Engineer: How does a small helical binder grip a surface where exposed backbone and polar side chains surround a few hydrophobic ones? That is the problem at this site on NAC domain-containing protein 68, from Fagales.

Target: MQPAVPRGYRFRPTAEELITHYLLKKVRGEELPWGGIHECDLYGEKNPWKICEAYDHDEDKFYFFTNLKKLKTQNRIARSAGCGTWQGNNIGDNIYDKSGKHVIGLNKLFSFKVKDGSRMEKSGWIMHEFSLAGVSLVGEREKSNKLVLCVLQRRGSEFRYQ

Starting minibinder, 90 residues: SDEREFSRVSNQLGIDLESEDVEAQFVRLIEEAVRRGISIDEIARQIESRLDVAAEQGDGDAEEGLRIGLEVLKDPAMRARLEALRRERQ

Backbone model:
């Protein structure tokens, strides 16, 4: 099943727009401006290329809502998927509101690494994981801390990445 | 901007704030940031900014890791090492 693509348009939101118009609204249960961001277990049994194969091959970015999987007995969030893991920088970058004064979210960058013998090898897939930060819905704090919006890309498509 | 440059360095190195070797990771990050010309004060401001966010989110493990990063910057031996790296750039 393929997500709906707006009639001939490309979806190209800024990080601020992803936070304010999609992730925050999703946490609050509000209607989204566009219905093409699907819920998917990105940290489950499928590799990113398998997850993305159901979508339009002309797309260079793939957008998903997913839930972080906290390991209560371990000191980390589990980002394993299929035969690999999403590895990278969990410091992240602050995302600010339009005024530039208030942090409203984080953008964490990961690369998907696949086990090849005793080594982890690059797969060519990267992911931006967007999360809420700053003042969030108080009554929705657990959902706010768990739901993220992820943008997956295949590196190597020269005109579509970065 | 210095924030963008710090982002670039941290993304290249990859930092796991929740790992047991987070101190060694911060040493590598801070040294590389100084080699790229980011001032020690700016590195501290970037780490402090992320610490504020971690505290607001109630992410105690990230908060602890970021605090360790700030302690690396306060270590006099580390400060001397970073100053030597700055001089090597020139």
């Amino acid at each position: 099943m393929q997500p709906a693509v707006p009639r001939g348009y490309r979806f190209r939101p800024t990080a601020e727009e992803l936070i304010t118009h999609y992730l925050l609204k999703k946490v609050r249960g509000e209607e989204l401006p566009w219905g093409g961001i699907h819920e998917c277990d990105l940290y489950g049994e499928k590799n990113p290329w398998k997850i993305c194969e159901a979508y339009d091959h002309d797309e260079d970015k793939f957008y998903f809502f997913t839930n972080l999987k906290k390991l209560k007995t371990q000191n980390r969030i589990a980002r394993s998927a299929g035969c690999g893991t999403w590895q990278g920088n969990n410091i992240g970058d602050n995302i600010y509101d339009k005024s530039g004064k208030h942090v409203i979210g984080l953008n964490k960058l990961f690369s998907f690494k696949v086990k090849d013998g005793s080594r982890m090898e690059k797969s060519g897939w990267i992911m931006h994981e967007f999360s809420l930060a700053g003042v969030s819905l108080v009554g929705e704090r657990e959902k706010s801390n768990k739901l993220v919006l992820c943008v997956l890309q295949r590196r190597g498509s020269e005109f579509r990445y970065q | 901007s210095d924030e963008r440059e710090f982002s670039r360095v941290s993304n290249q190195l990859g930092i796991d704030l929740e790992s047991e070797d987070v101190e060694a990771q911060f040493v590598r990050l801070i040294e590389e940031a100084v080699r790229r010309g980011i001032s020690i004060d700016e590195i501290a401001r970037q780490i402090e900014s992320r610490l504020d966010v971690a505290a607001e989110q109630g992410d105690g493990d990230a908060e602890e890791g970021l605090r360790i990063g700030l302690e690396v910057l306060k270590d006099p031996a580390m400060r001397a090492r970073l100053e030597a790296l700055r001089r090597e750039r020139q």

Analyst: It has to cover the greasy patches while replacing the hydrogen bonds that water supplies. All structures and binding effects here come from a model, with no experiment behind them.

Engineer: The first mutant has S19W and R50T. Binder S19 only grazes target R76. R50, in helix 3, lies against target I91 through N94, with a hydrogen bond to the G92 backbone and a salt bridge to D93.

Analyst: Predicted affinity is far lower, and no reliable pose emerges. Threonine probably cannot match arginine's reach, though the bulky tryptophan may also contribute. The starting design remains the current lead.

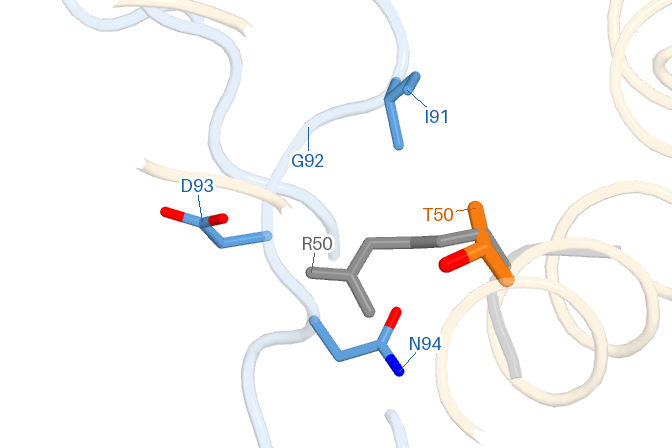
R50T near target I91, G92, D93 and N94, with the old side chain gray, the new one orange and target residues blue. These views use one predicted model apiece and draw its polar contacts as dashes; only those that persist from model to model count as bonds in the text.

Engineer: What about E18I with S19P? Both are in the binder's loop, where E18 rests on target R76 and hydrogen-bonds to the I77 backbone.

Analyst: This is a much poorer predicted binder, again without a dependable pose. Isoleucine removes a polar group and proline restricts the backbone, so either might disturb the loop.

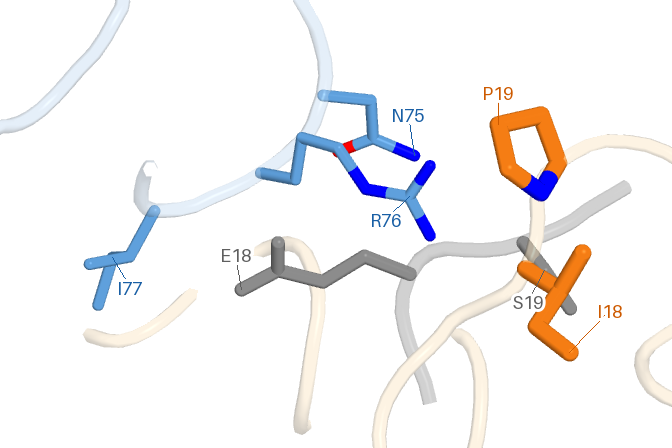
E18I and S19P with target N75, R76 and I77.

Engineer: Next, E18L joins S10M. S10, in helix 1, hydrogen-bonds to target N89.

Analyst: The pair underperforms in silico. The pose shifts, with M10 against target I91 and L18 just brushing N90. Binder I15 loses its backbone hydrogen bond to target N90, and D16 its salt bridge to R76. The new hydrophobic contact apparently cannot repay the lost polar ones.

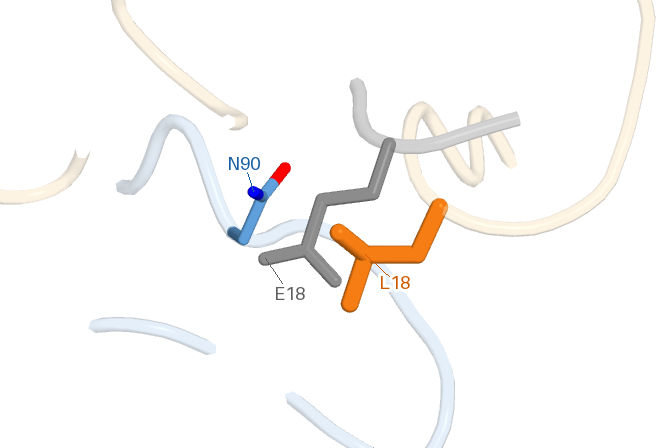
E18L beside target N90.

Engineer: And S7N with V34I? S7, in helix 1, hydrogen-bonds to target D93, while V34, in helix 2, has no steady target contact.

Analyst: Predicted affinity is higher, making this the current lead. N7 packs on target D93, and I34 stays off the interface. Binder N11 gains a hydrogen bond to D93, Q57 bonds to target S131, and E3 meets target Y96, although R50 loses its salt bridge. Helix 1 may sit better, but neither edit can be credited alone.

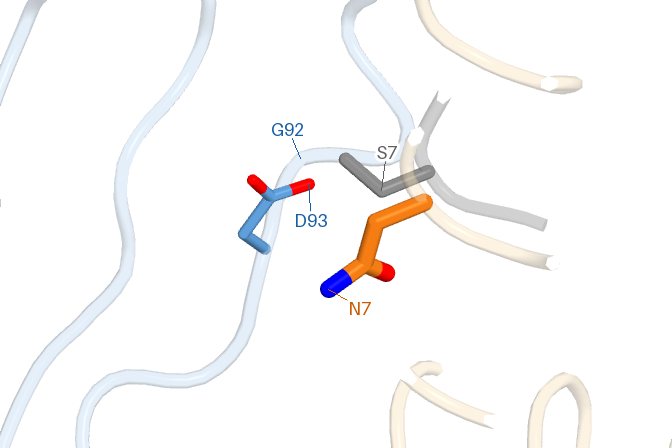
S7N with target G92 and D93.

Engineer: Now S10H, N11T and E18D. Binder S10 and N11 both hydrogen-bond to target N89, and N11 also bonds to D93 and packs on L109. E18 forms a salt bridge with target R76.

Analyst: In silico, this underperforms the current lead badly. H10 bonds to target N89 and D93, but T11 keeps only D93, and D18 trades R76 for N90. Binder I15 also loses its backbone bond to N90. The shorter reach at 11 and 18 may outweigh what histidine adds.

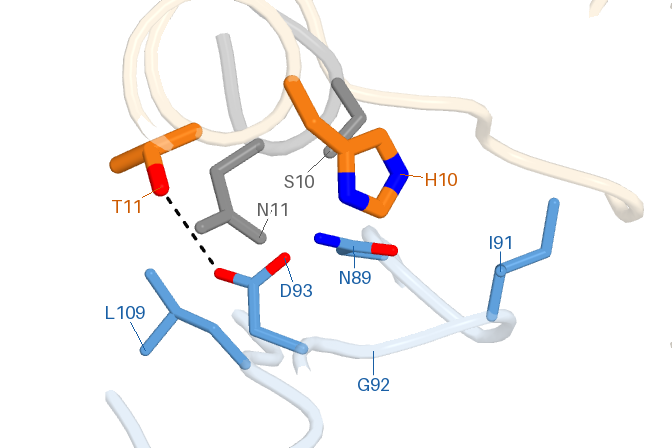
S10H and N11T among target N89, I91, G92, D93 and L109.

Engineer: How do D16T and L17K fare? In the binder's loop, D16 lightly touches target G88 and N90. L17 packs on N90 and I91 and bonds to N90 through its own backbone.

Analyst: They give a poorer predicted binder. T16 rests on target G88, while K17 gives up leucine's contacts and lies near target R76. Lost hydrophobic cover and repulsion between positive charges are plausible causes.

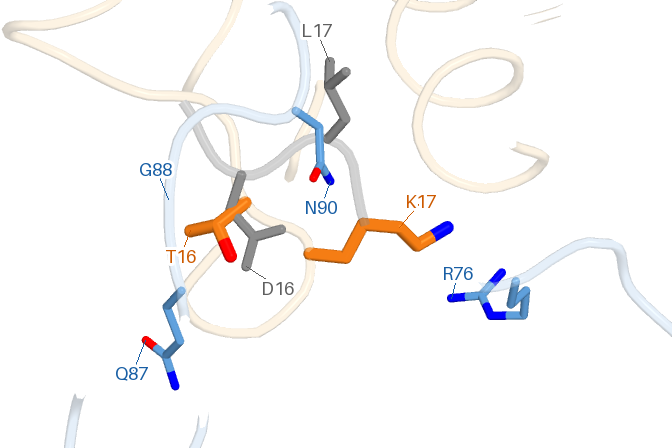
L17K and D16T with target R76, Q87, G88 and N90.

Engineer: Take R4L with R50I. R4, in helix 1, has no lasting target contact. In the current lead, R50 bonds to the target's I91 backbone and packs on I91 and L106.

Analyst: Predicted affinity falls sharply, and the binder cannot be placed with confidence. Both mutants replacing R50 behave this way, suggesting that a short, branched side chain cannot supply its combination of packing and hydrogen bonding. Each carries another edit, however.

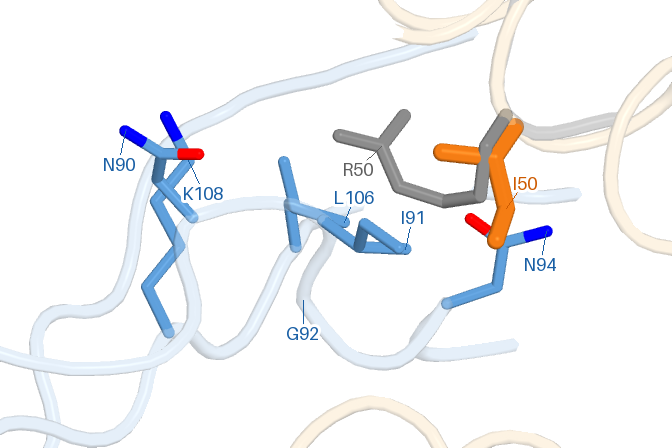
R50I with target N90, I91, G92, N94, L106 and K108.

Engineer: Then A33L, G58D and E63A? Binder A33, in helix 2, and E63, in helix 4, make no regular target contact. G58, in a loop, skims target K70.

Analyst: This mutant outperforms in silico and becomes the current lead. L33 and A63 remain off the interface, and D58 only brushes target K70, N75 and N145. The contacts do not explain the gain.

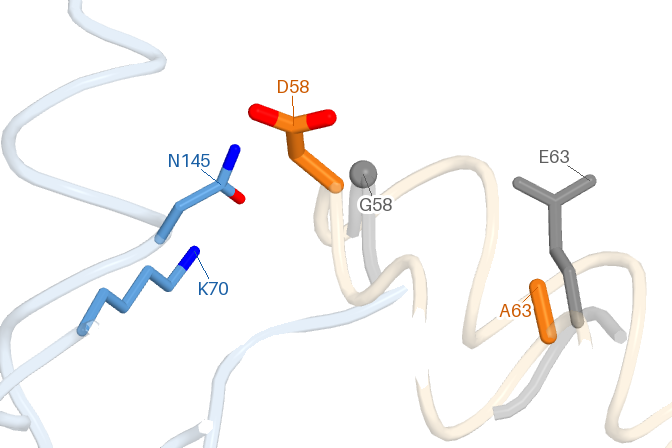
G58D and E63A, shown with target K70 and N145.

Engineer: Consider E18R with F26L. Binder E18 has its salt bridge to target R76, and F26, in helix 2, packs on target I91.

Analyst: Predicted affinity is essentially unchanged, so the current lead stays. R18 sits near the like-charged R76 but hydrogen-bonds to the target's I77 backbone, and L26 loses I91. Binder D58 gains a salt bridge to target R141, which may compensate. Neither the acid at 18 nor the ring at 26 appears indispensable.

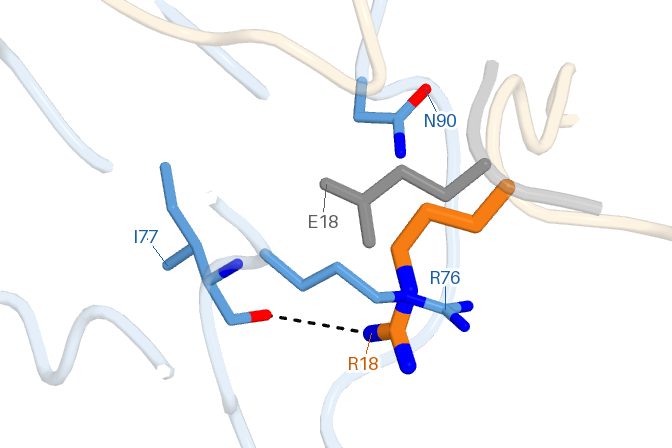
E18R near target R76, I77 and N90.

Engineer: What happens with N11G and Q57N? Binder N11 engages target N89, D93 and L109. Q57, in helix 3, hydrogen-bonds to target K70, S131 and the L132 backbone.

Analyst: The result is a far poorer predicted binder. G11 scarcely reaches target N89. N57 keeps the L132 bond and packs on A133, but loses S131 and K70. Both edits cut reach, and glycine may also loosen helix 1.

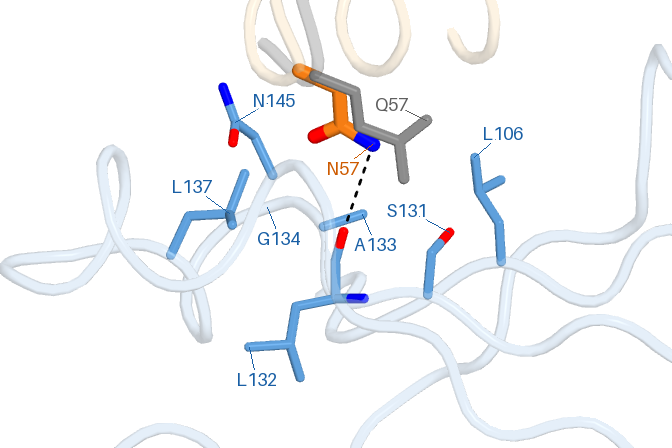
Q57N with target L106, S131, L132, A133, G134, L137 and N145.

Engineer: Q57W comes with I15Y. The binder's loop residue I15 packs on target I91 and shares a backbone-to-backbone hydrogen bond with N90.

Analyst: Here predicted affinity is much lower. The pose moves, placing Y15 against target L109 and S111, and W57 across L132 to G134, L137 and R141. Binder L17 loses its hold on N90 and I91. The large rings seem to find new surface at the expense of the loop's fit.

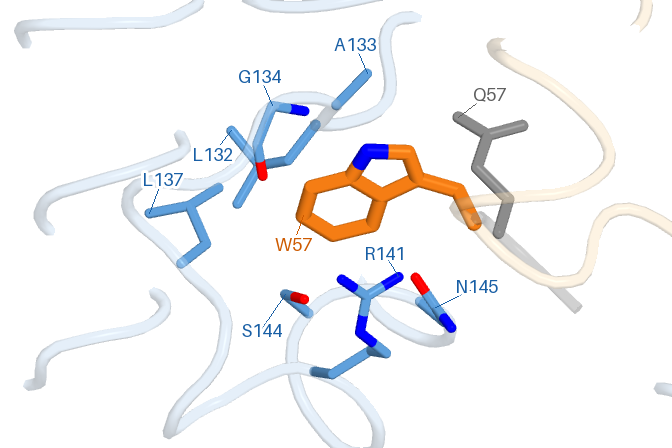
Q57W with target L132, A133, G134, L137, R141, S144 and N145.

Engineer: And Q57I with D16H? That replaces the binder's hydrogen-bonding glutamine and an aspartate that grazes target G88 and N90.

Analyst: It underperforms the current lead in silico. I57 only packs on target A133, and H16 brushes N90. Binder E18 loses its R76 salt bridge, and R50 its bond to the target's G92 backbone. Every replacement of Q57 drops the S131 bond, suggesting that glutamine's length and amide both matter, although none is tested alone.

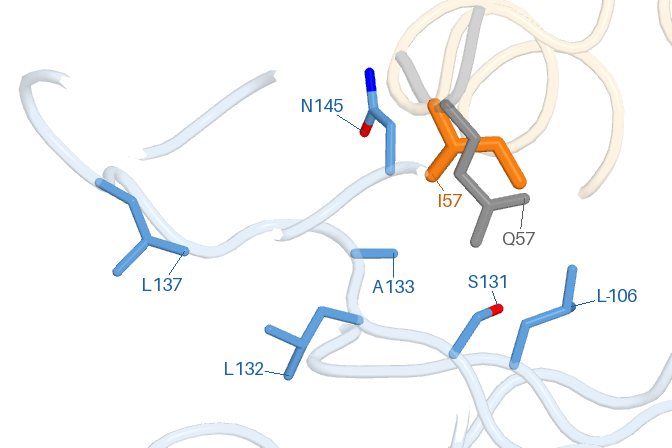
Q57I with target L106, S131, L132, A133, L137 and N145.

Engineer: Next are F6N and F26I. Binder F6, in helix 1, touches target I91 lightly, while F26 packs on it.

Analyst: That makes a much poorer predicted binder. I26 still meets I91, but N6 has no steady contact and the pose shifts. Binder E3 leaves target Y96, and N7 leaves D93. F6 may help position helix 1 more than its faint contact suggests.

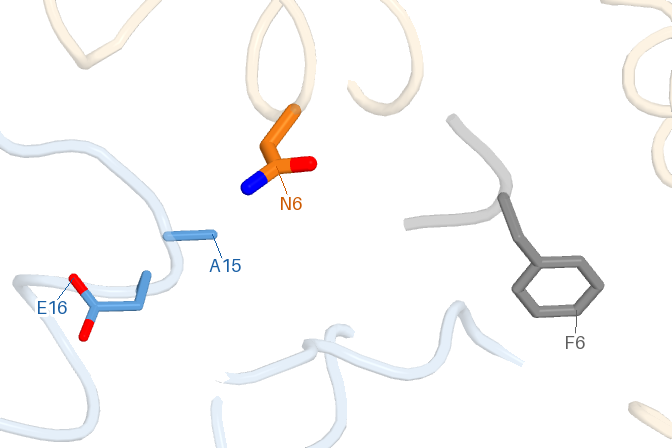
F6N shown with target A15 and E16.

Engineer: What if those same phenylalanines beside target I91 change through F6I and F26L?

Analyst: Predicted affinity is again far lower. Neither new residue holds a target contact, binder N11 loses its bond to target D93, and E18 loses its salt bridge to R76. Since F26L is tolerated alongside E18R, suspicion falls on losing F6, or on losing both rings together.

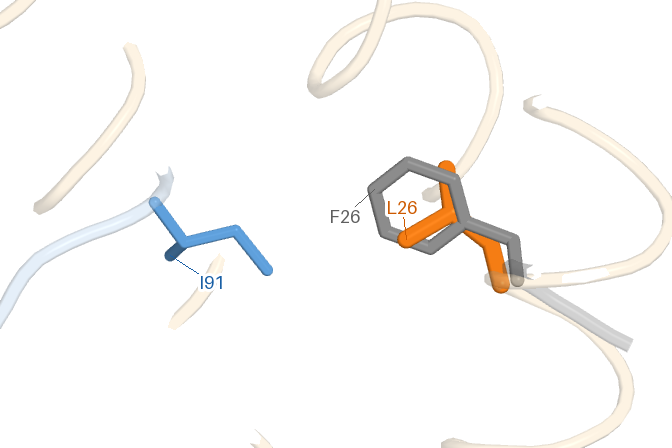
F26L beside target I91.

Engineer: How about E23R and A54H? Neither binder E23, in helix 2, nor A54, in helix 3, steadily touches the target.

Analyst: The mutant is a better predicted binder and becomes the current lead. R23 stays off the interface, while H54 hydrogen-bonds to the target backbone at N90 and I91 and packs on L106. Binder D16 gains a salt bridge to target R76, though E56 and Q57 lose bonds to R141 and K70. Histidine's flat, polar ring plausibly suits exposed backbone beside a leucine, but its effect is not separated from E23R.

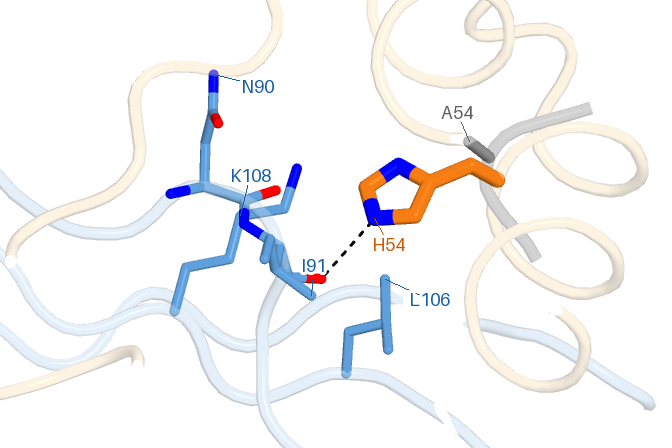
A54H with target N90, I91, L106 and K108.

Engineer: Which design is best overall?

Analyst: That last one, carrying S7N, E23R, A33L, V34I, A54H, G58D and E63A. It is a far better predicted binder than the start, with a confidently modelled interface.

Final sequence: SDEREFNRVSNQLGIDLESEDVRAQFVRLIEELIRRGISIDEIARQIESRLDVHAEQDDGDAAEGLRIGLEVLKDPAMRARLEALRRERQ

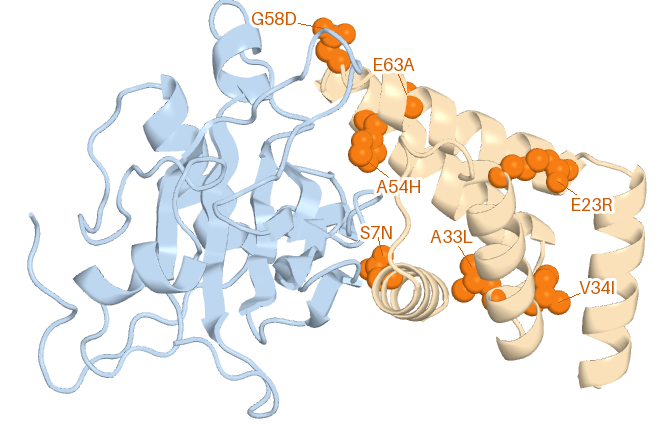
The final complex, with the target pale blue, the binder pale orange and side chains that differ from the start as orange spheres.

Engineer: So what does this target want from a binder?

Analyst: The predictions favor hydrophobic cover for target I91, from binder F6, I15, L17 and F26, with the backbones of I15 and L17 bonded to target N90. Around that, they favor polar side chains with the right reach: binder S10 and N11 for target N89, N11 for D93, R50 and H54 for the backbone from N90 to G92, and Q57 for S131 and L132. Acids at binder 16 and 18 suit target R76, though arginine at 18 is tolerated in one pairing.

They disfavor shortening binder 11, 50 or 57, placing large rings at 15 and 57, putting lysine at 17, making 18 hydrophobic, or removing both phenylalanines. Since the edits always come in groups, each preference remains an inference.